The target, from an unclassified Streptomyces, is a protein containing a resolvase/invertase-type recombinase catalytic domain: MKPIYGYLRLLPGLDATTERRLIHQLADFAGAEGFTLTEVFVEQRWQHLTALTALTQRCQADGVNNIVVPSPEHLSTMPELCTLAQQDLQGAIGGVVWIAGNTTTQESPCSLTIPQDGGHP

The starting design is a 90-residue minibinder: NFSLDDVFELISYLKYLIKRFEKRFFKLNSSNLFSFMSILRHVFGQVDKEIAKKALKEFREFAEELGELDKELGDKFFDAIDSIEKEIDA

The site spans the target's helical stretches Leu52–Gln60 and Glu80–Ala92, the loops carrying Trp46 and Ser76–Met78, and Arg9 on a strand. The binder meets it mainly with two helices and the loop between them. All structures and binding outcomes here are computed, not measured. Each trial mutates the reference, the best design so far.

## Trial 1: Y13I, K23R, F36L

The binder's Tyr13 rests on target Leu81 and Ala85 and hydrogen-bonds to Asp88, its Lys23 grazes Gln57, and its Phe36 lies against Leu81. What do Y13I, K23R and F36L do together?

Computed binding drops sharply, and no reliable pose emerges. Removing both rings from Leu81 may be responsible, but the mutations cannot be separated.

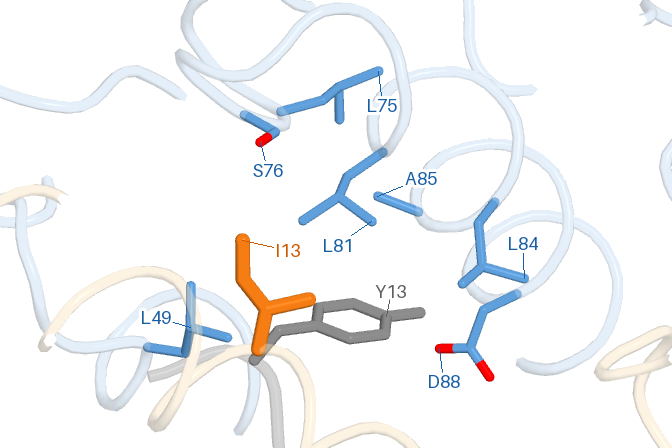
Y13I near target Leu81, Ala85 and Asp88, with the old side chain gray, the new one orange and target residues blue. In every panel, a dashed line is a polar contact in that particular model; the text follows the consensus of the predictions, so the two can differ.

## Trial 2: F25Q

The binder's loop residue Phe25 leans on target Gln57 and Gln60. How does F25Q, a polar replacement, fare?

The calculation disfavors it. Gln25 keeps both contacts and adds a backbone hydrogen bond to Gln60, while binder Leu10 reaches target Leu81, so the contacts do not explain the decline.

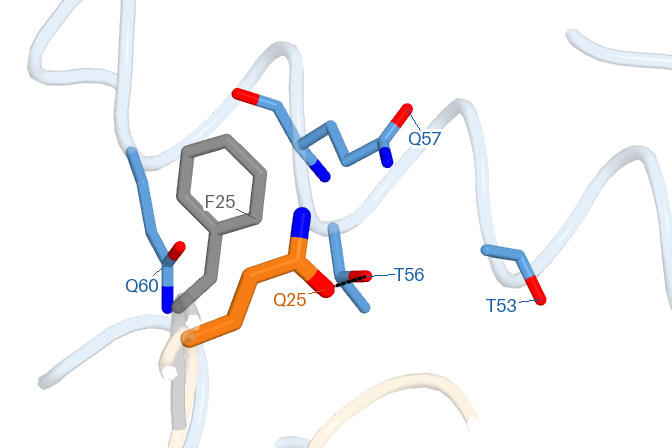
F25Q beside target Gln57 and Gln60.

## Trial 3: E9L

The binder's Glu9 forms a salt bridge with target Arg9, hydrogen-bonds to Ser76 and the Thr77 backbone, and touches Met78. What happens with E9L?

Predicted affinity decreases steeply, leaving no trustworthy pose. Leucine offers neither charge nor side-chain hydrogen bonds, so it probably leaves those polar partners unsatisfied.

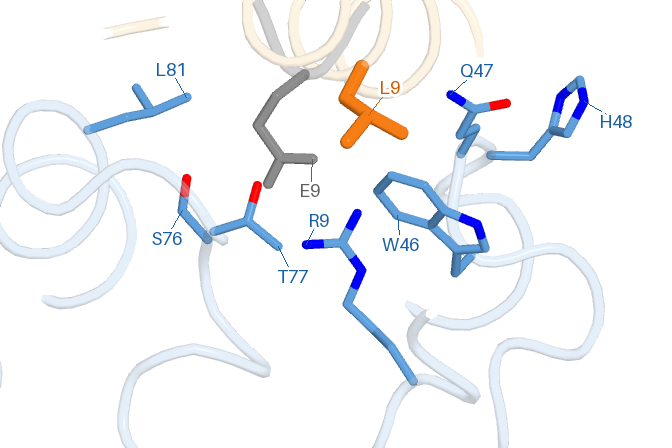
E9L, overlaid on the reference pose, near target Arg9, Ser76 and Thr77.

## Trial 4: E9A, F25M, I39V

Consider E9A at that polar cluster, F25M beside target Gln57 and Gln60, and I39V where binder Ile39 meets target Glu80 and Leu81. What follows?

The set is strongly disfavored, and the binder cannot be placed confidently. Given E9L, losing the carboxylate could be enough, though the others may contribute.

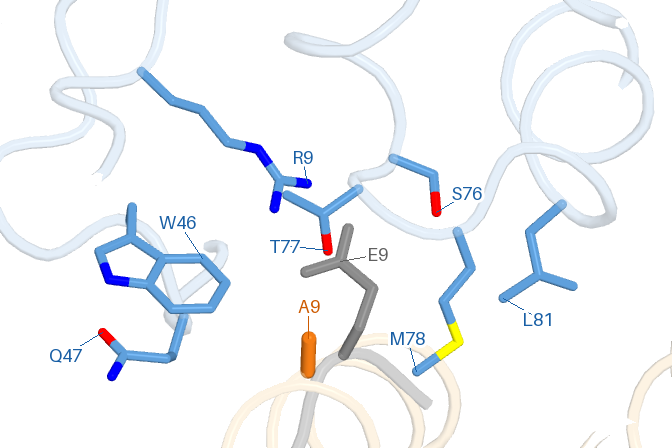
E9A near target Arg9, Ser76 and Thr77.

## Trial 5: Y16F

The binder's Tyr16 lies across target Leu49, Leu52, Thr53 and Thr56. Y16F removes only its hydroxyl. Does that matter?

Computed binding goes down. Phe16 keeps the same neighbors, though binder Phe25 loses target Gln57. The hydroxyl may suit the nearby threonines, but no lost hydrogen bond confirms this.

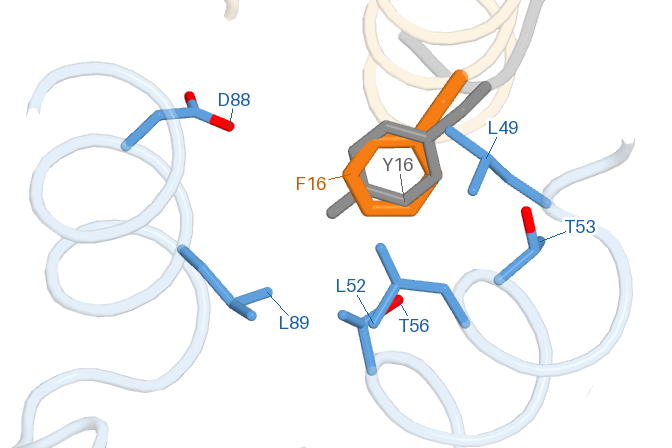
Y16F among target Leu49, Leu52, Thr53 and Thr56.

## Trial 6: Y13I, N32R

The binder's Tyr13 and Asn32 both hydrogen-bond to target Asp88, and Asn32 also touches Leu84. What comes of pairing Y13I with N32R?

The pair is expected to reduce affinity greatly and yields no dependable pose. Y13I is shared with trial 1, suggesting that branched isoleucine substitutes poorly for a flat ring, although it is never tested alone.

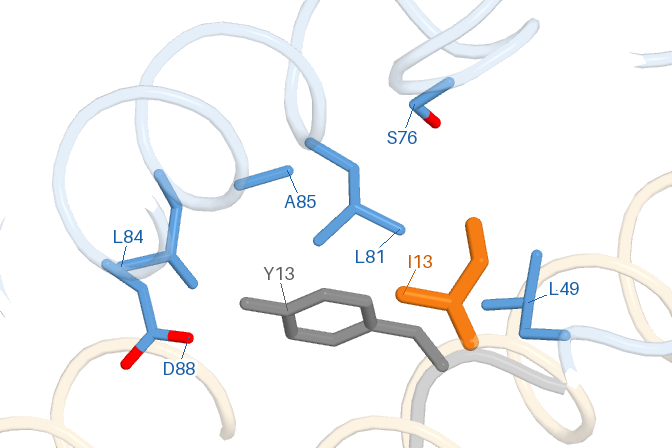
Y13I, overlaid on the reference pose, near target Leu81, Ala85 and Asp88.

## Trial 7: E9D, K19L, F36Y

E9D shortens the binder's acid facing target Arg9, K19L replaces a lysine touching target Thr53, and F36Y adds a hydroxyl to the ring on target Leu81. What is the net effect?

Predicted affinity falls a long way. Asp9 keeps the salt bridge and bonds to target Thr77 but loses Ser76 and Met78. Leu19 has no lasting contact, while Tyr36 adds target Leu84. The acid's reach may matter, though it shares suspicion with the other mutations.

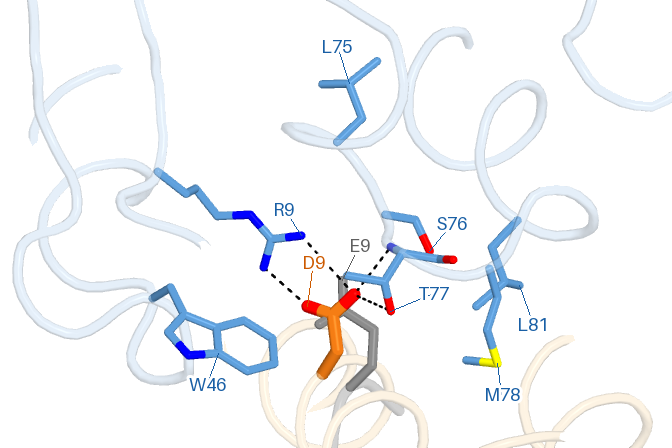
E9D near target Arg9, Trp46, Ser76 and Thr77.

## Trial 8: E9Q

E9Q keeps the length of binder Glu9 but neutralizes its charge opposite target Arg9. Is an amide equivalent?

Computed binding goes far down, with no credible pose. Glutamine is nearly the same shape and can still hydrogen-bond, so the negative charge appears crucial.

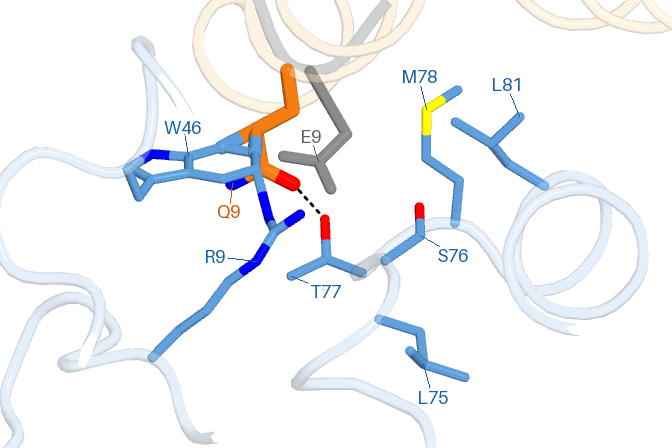
E9Q near target Arg9, Ser76 and Thr77.

## Trial 9: Y16L, F36H, I39V

Y16L replaces the binder's ring on target Leu49 and Leu52, while F36H and I39V alter two residues against target Leu81. How does the calculation respond?

It disfavors them heavily and finds no convincing pose. Smaller or more polar side chains may cover these leucines poorly, but no single culprit is identified.

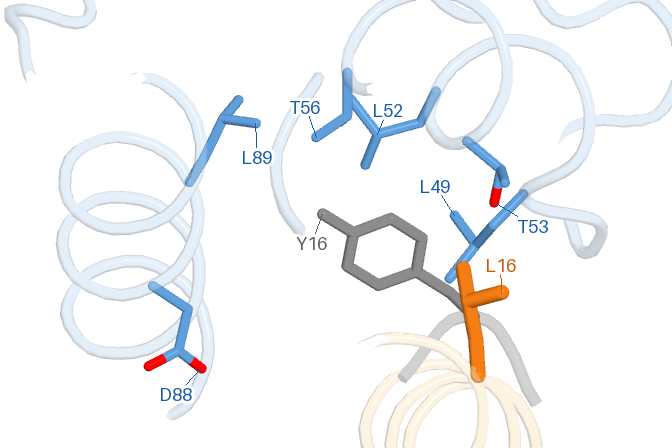
Y16L among target Leu49, Leu52, Thr53 and Thr56.

## Trial 10: R20V, F26L, I39V

The binder's Arg20 forms a salt bridge with target Asp88, its Phe26 touches Thr56, Gln60 and Ala92, and its Ile39 meets Glu80 and Leu81. Where do R20V, F26L and I39V lead?

Predicted affinity decreases greatly. Val20 contacts target Thr53 and Thr56, Leu26 loses steady contact, and Val39 keeps only Glu80. New contacts elsewhere apparently cannot offset the lost salt bridge and packing.

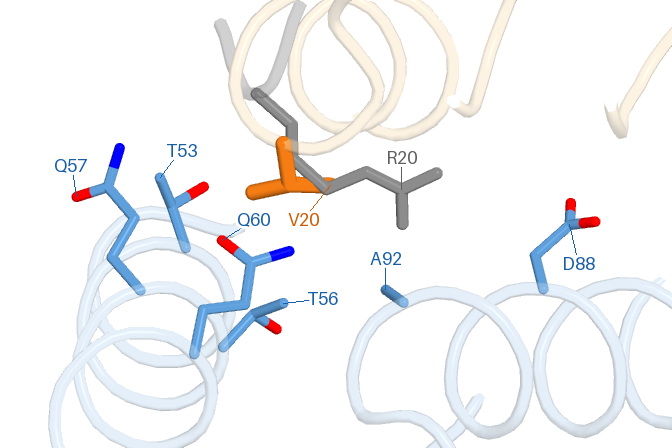
R20V near target Thr53, Thr56 and Asp88.

## Trial 11: S35M

The binder's Ser35, on the second helix, sits against target Leu84. What does the longer, hydrophobic side chain of S35M bring?

A large fall in computed binding follows, and the pose becomes uncertain. There may simply be too little room for methionine.

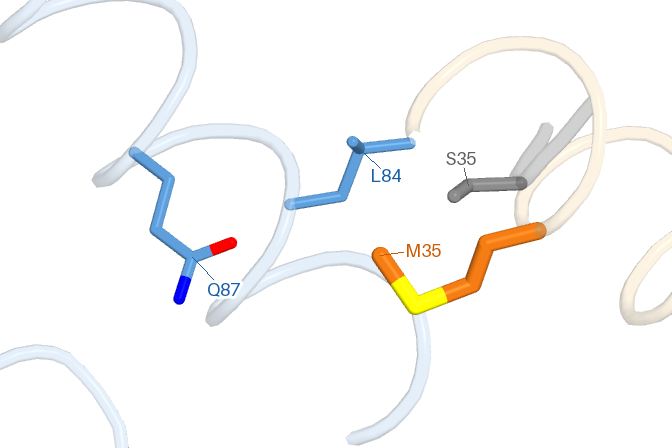
S35M, overlaid on the reference pose, near target Leu84 and Gln87.

## Trial 12: L17R, F26Y

The binder's Leu17 only brushes target Asp88, while its Phe26 contacts Thr56, Gln60 and Ala92. What about L17R with F26Y?

This pair is strongly disfavored, with no reliable placement. Arginine might disrupt packing around position 17 despite the nearby acid, but this trial cannot apportion blame.

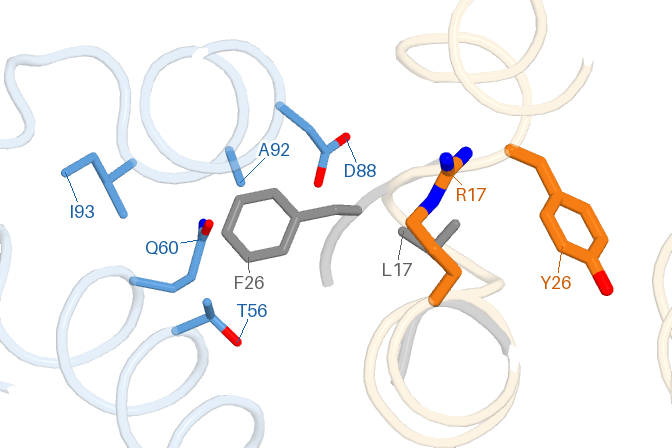
F26Y and L17R, overlaid on the reference pose, near target Thr56, Gln60, Asp88 and Ala92.

## Trial 13: D5K

The binder's Asp5, early in the first helix, touches target Trp46. D5K reverses its charge. Which way does the prediction move?

Computed binding goes up, and this variant becomes the reference. Lys5 makes no persistent contact and binder Phe25 loses target Gln57, so the contacts offer no explanation. Easing repulsion among the binder's neighboring acids is one possibility.

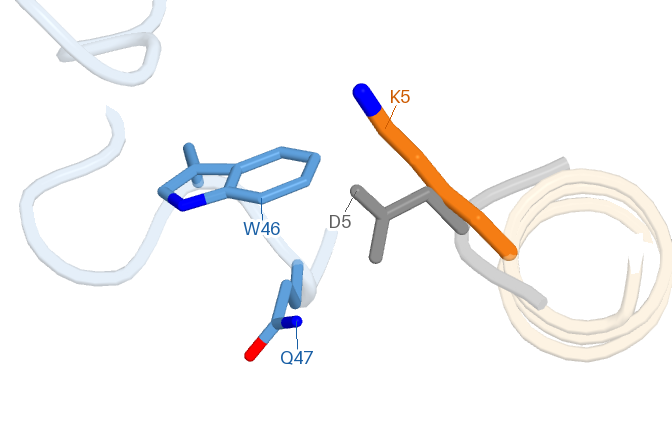
D5K beside target Trp46 and Gln47.

## Trial 14: N29R, N32T

The binder's loop residue Asn29 has no steady partner, while its Asn32 touches target Leu84 and hydrogen-bonds to Asp88. How do N29R and N32T fare?

They are expected to enhance affinity, and both join D5K in the reference. Arg29 just reaches target Gly91, and Thr32 keeps the Asp88 bond but leaves Leu84. Positive charge near Asp88 may help, though neither mutation is isolated.

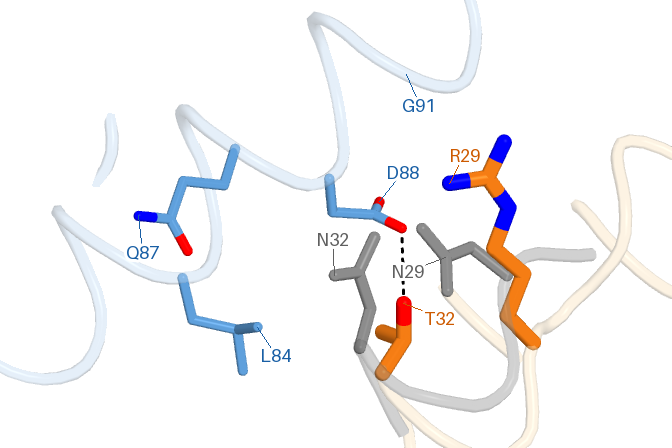
N32T and N29R near target Leu84, Asp88 and Gly91.

## Trial 15: E9H, R24F

Binder Glu9 still engages target Arg9, Ser76 and Met78, while binder Arg24 has no regular contact. What results from E9H and R24F?

Predicted affinity decreases sharply. His9 touches only target Trp46, and binder Ser12 loses target Gln47 and Leu49. Phe24 gains target Gln57 and Gln60, but that probably cannot replace the salt bridge.

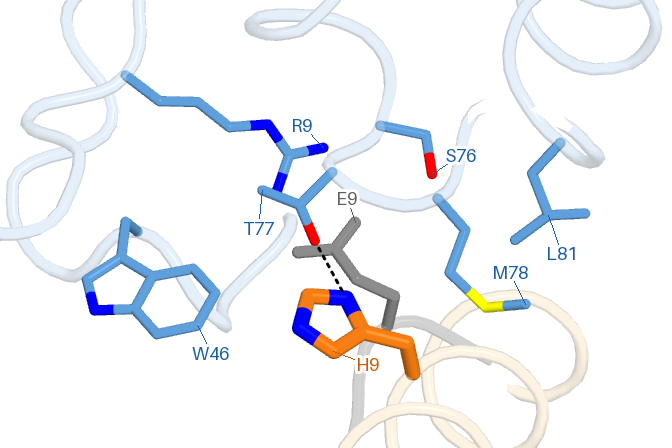
E9H near target Arg9, Trp46 and Ser76.

## Trial 16: Y13F, F26Y, D89N

Y13F removes the binder hydroxyl bonded to target Asp88, F26Y adds one to the ring on target Thr56, Gln60 and Ala92, and D89N neutralizes a binder residue away from the interface. What is the balance?

The calculation favors the trio, and all three enter the reference. Phe13 covers target Leu81, Leu84 and Ala85, Tyr26 settles on Gly91 and Ala92, and Asn89 remains out of contact. Binder Thr32 loses target Asp88. Credit cannot be assigned, but the ring at 13 seems more important than its hydroxyl, and F26Y's tolerance here points toward L17R in trial 12.

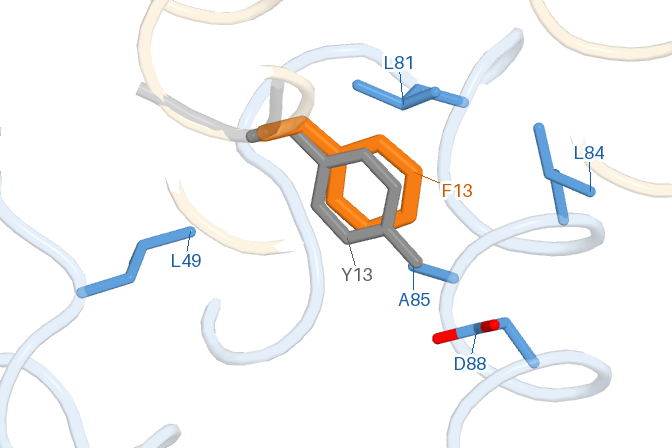
Y13F near target Leu81, Leu84, Ala85 and Asp88.

## Trial 17: F25A

Binder Phe25 now touches target Thr53, Thr56, Gln57 and Gln60, with a backbone hydrogen bond to Gln60. What does F25A do?

Computed binding is essentially unchanged, and the reference stands. Ala25 keeps only the backbone bond, and binder Lys23 loses target Thr53. The ring seems dispensable here, so the earlier F25Q decline may reflect glutamine itself or the different background.

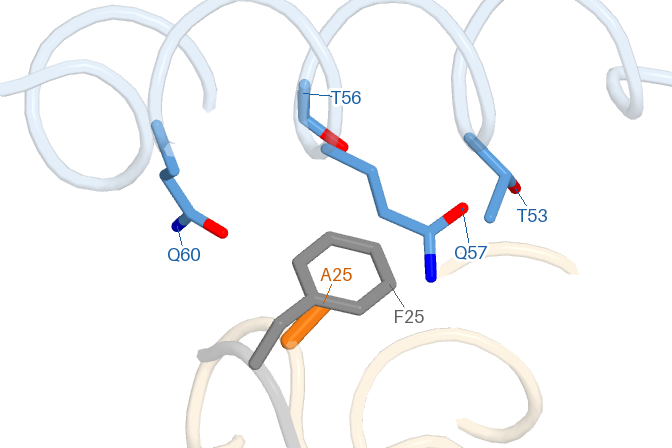
F25A near target Thr53, Thr56, Gln57 and Gln60.

## The overall best design

The best design comes from trial 16 and carries D5K, Y13F, F26Y, N29R, N32T and D89N. Its computed binding is far above the starting design's, with a confidently modelled interface: NFSLKDVFELISFLKYLIKRFEKRFYKLRSSTLFSFMSILRHVFGQVDKEIAKKALKEFREFAEELGELDKELGDKFFDAIDSIEKEINA

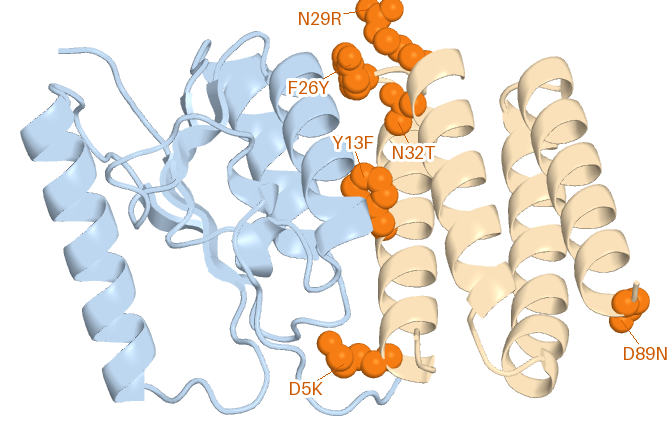
The final complex, with the target pale blue, the binder pale orange and side chains that differ from the start as orange spheres.

## What this target wants

Above all, the predictions favor glutamate at binder position 9, facing target Arg9, Ser76 and Thr77. Leucine and glutamine there are strongly disfavored alone, as are combinations containing alanine, aspartate or histidine.

They also favor tyrosine at binder position 16 over target Leu49 and Leu52, and a small residue at 35 against target Leu84. Evidence from combined mutations supports an aromatic ring at 13 and isoleucine at 39 on the target's Leu81 patch, arginine at 20 opposite target Asp88, and a ring at 26 near target Ala92.

The binder's edges allow more freedom: lysine is favored at 5, Arg29 and Thr32 are favored as a pair, and position 25 accepts alanine, though glutamine is disfavored. The predictions argue against neutralizing Glu9, putting methionine's bulk at 35, or trimming several central hydrophobic side chains at once.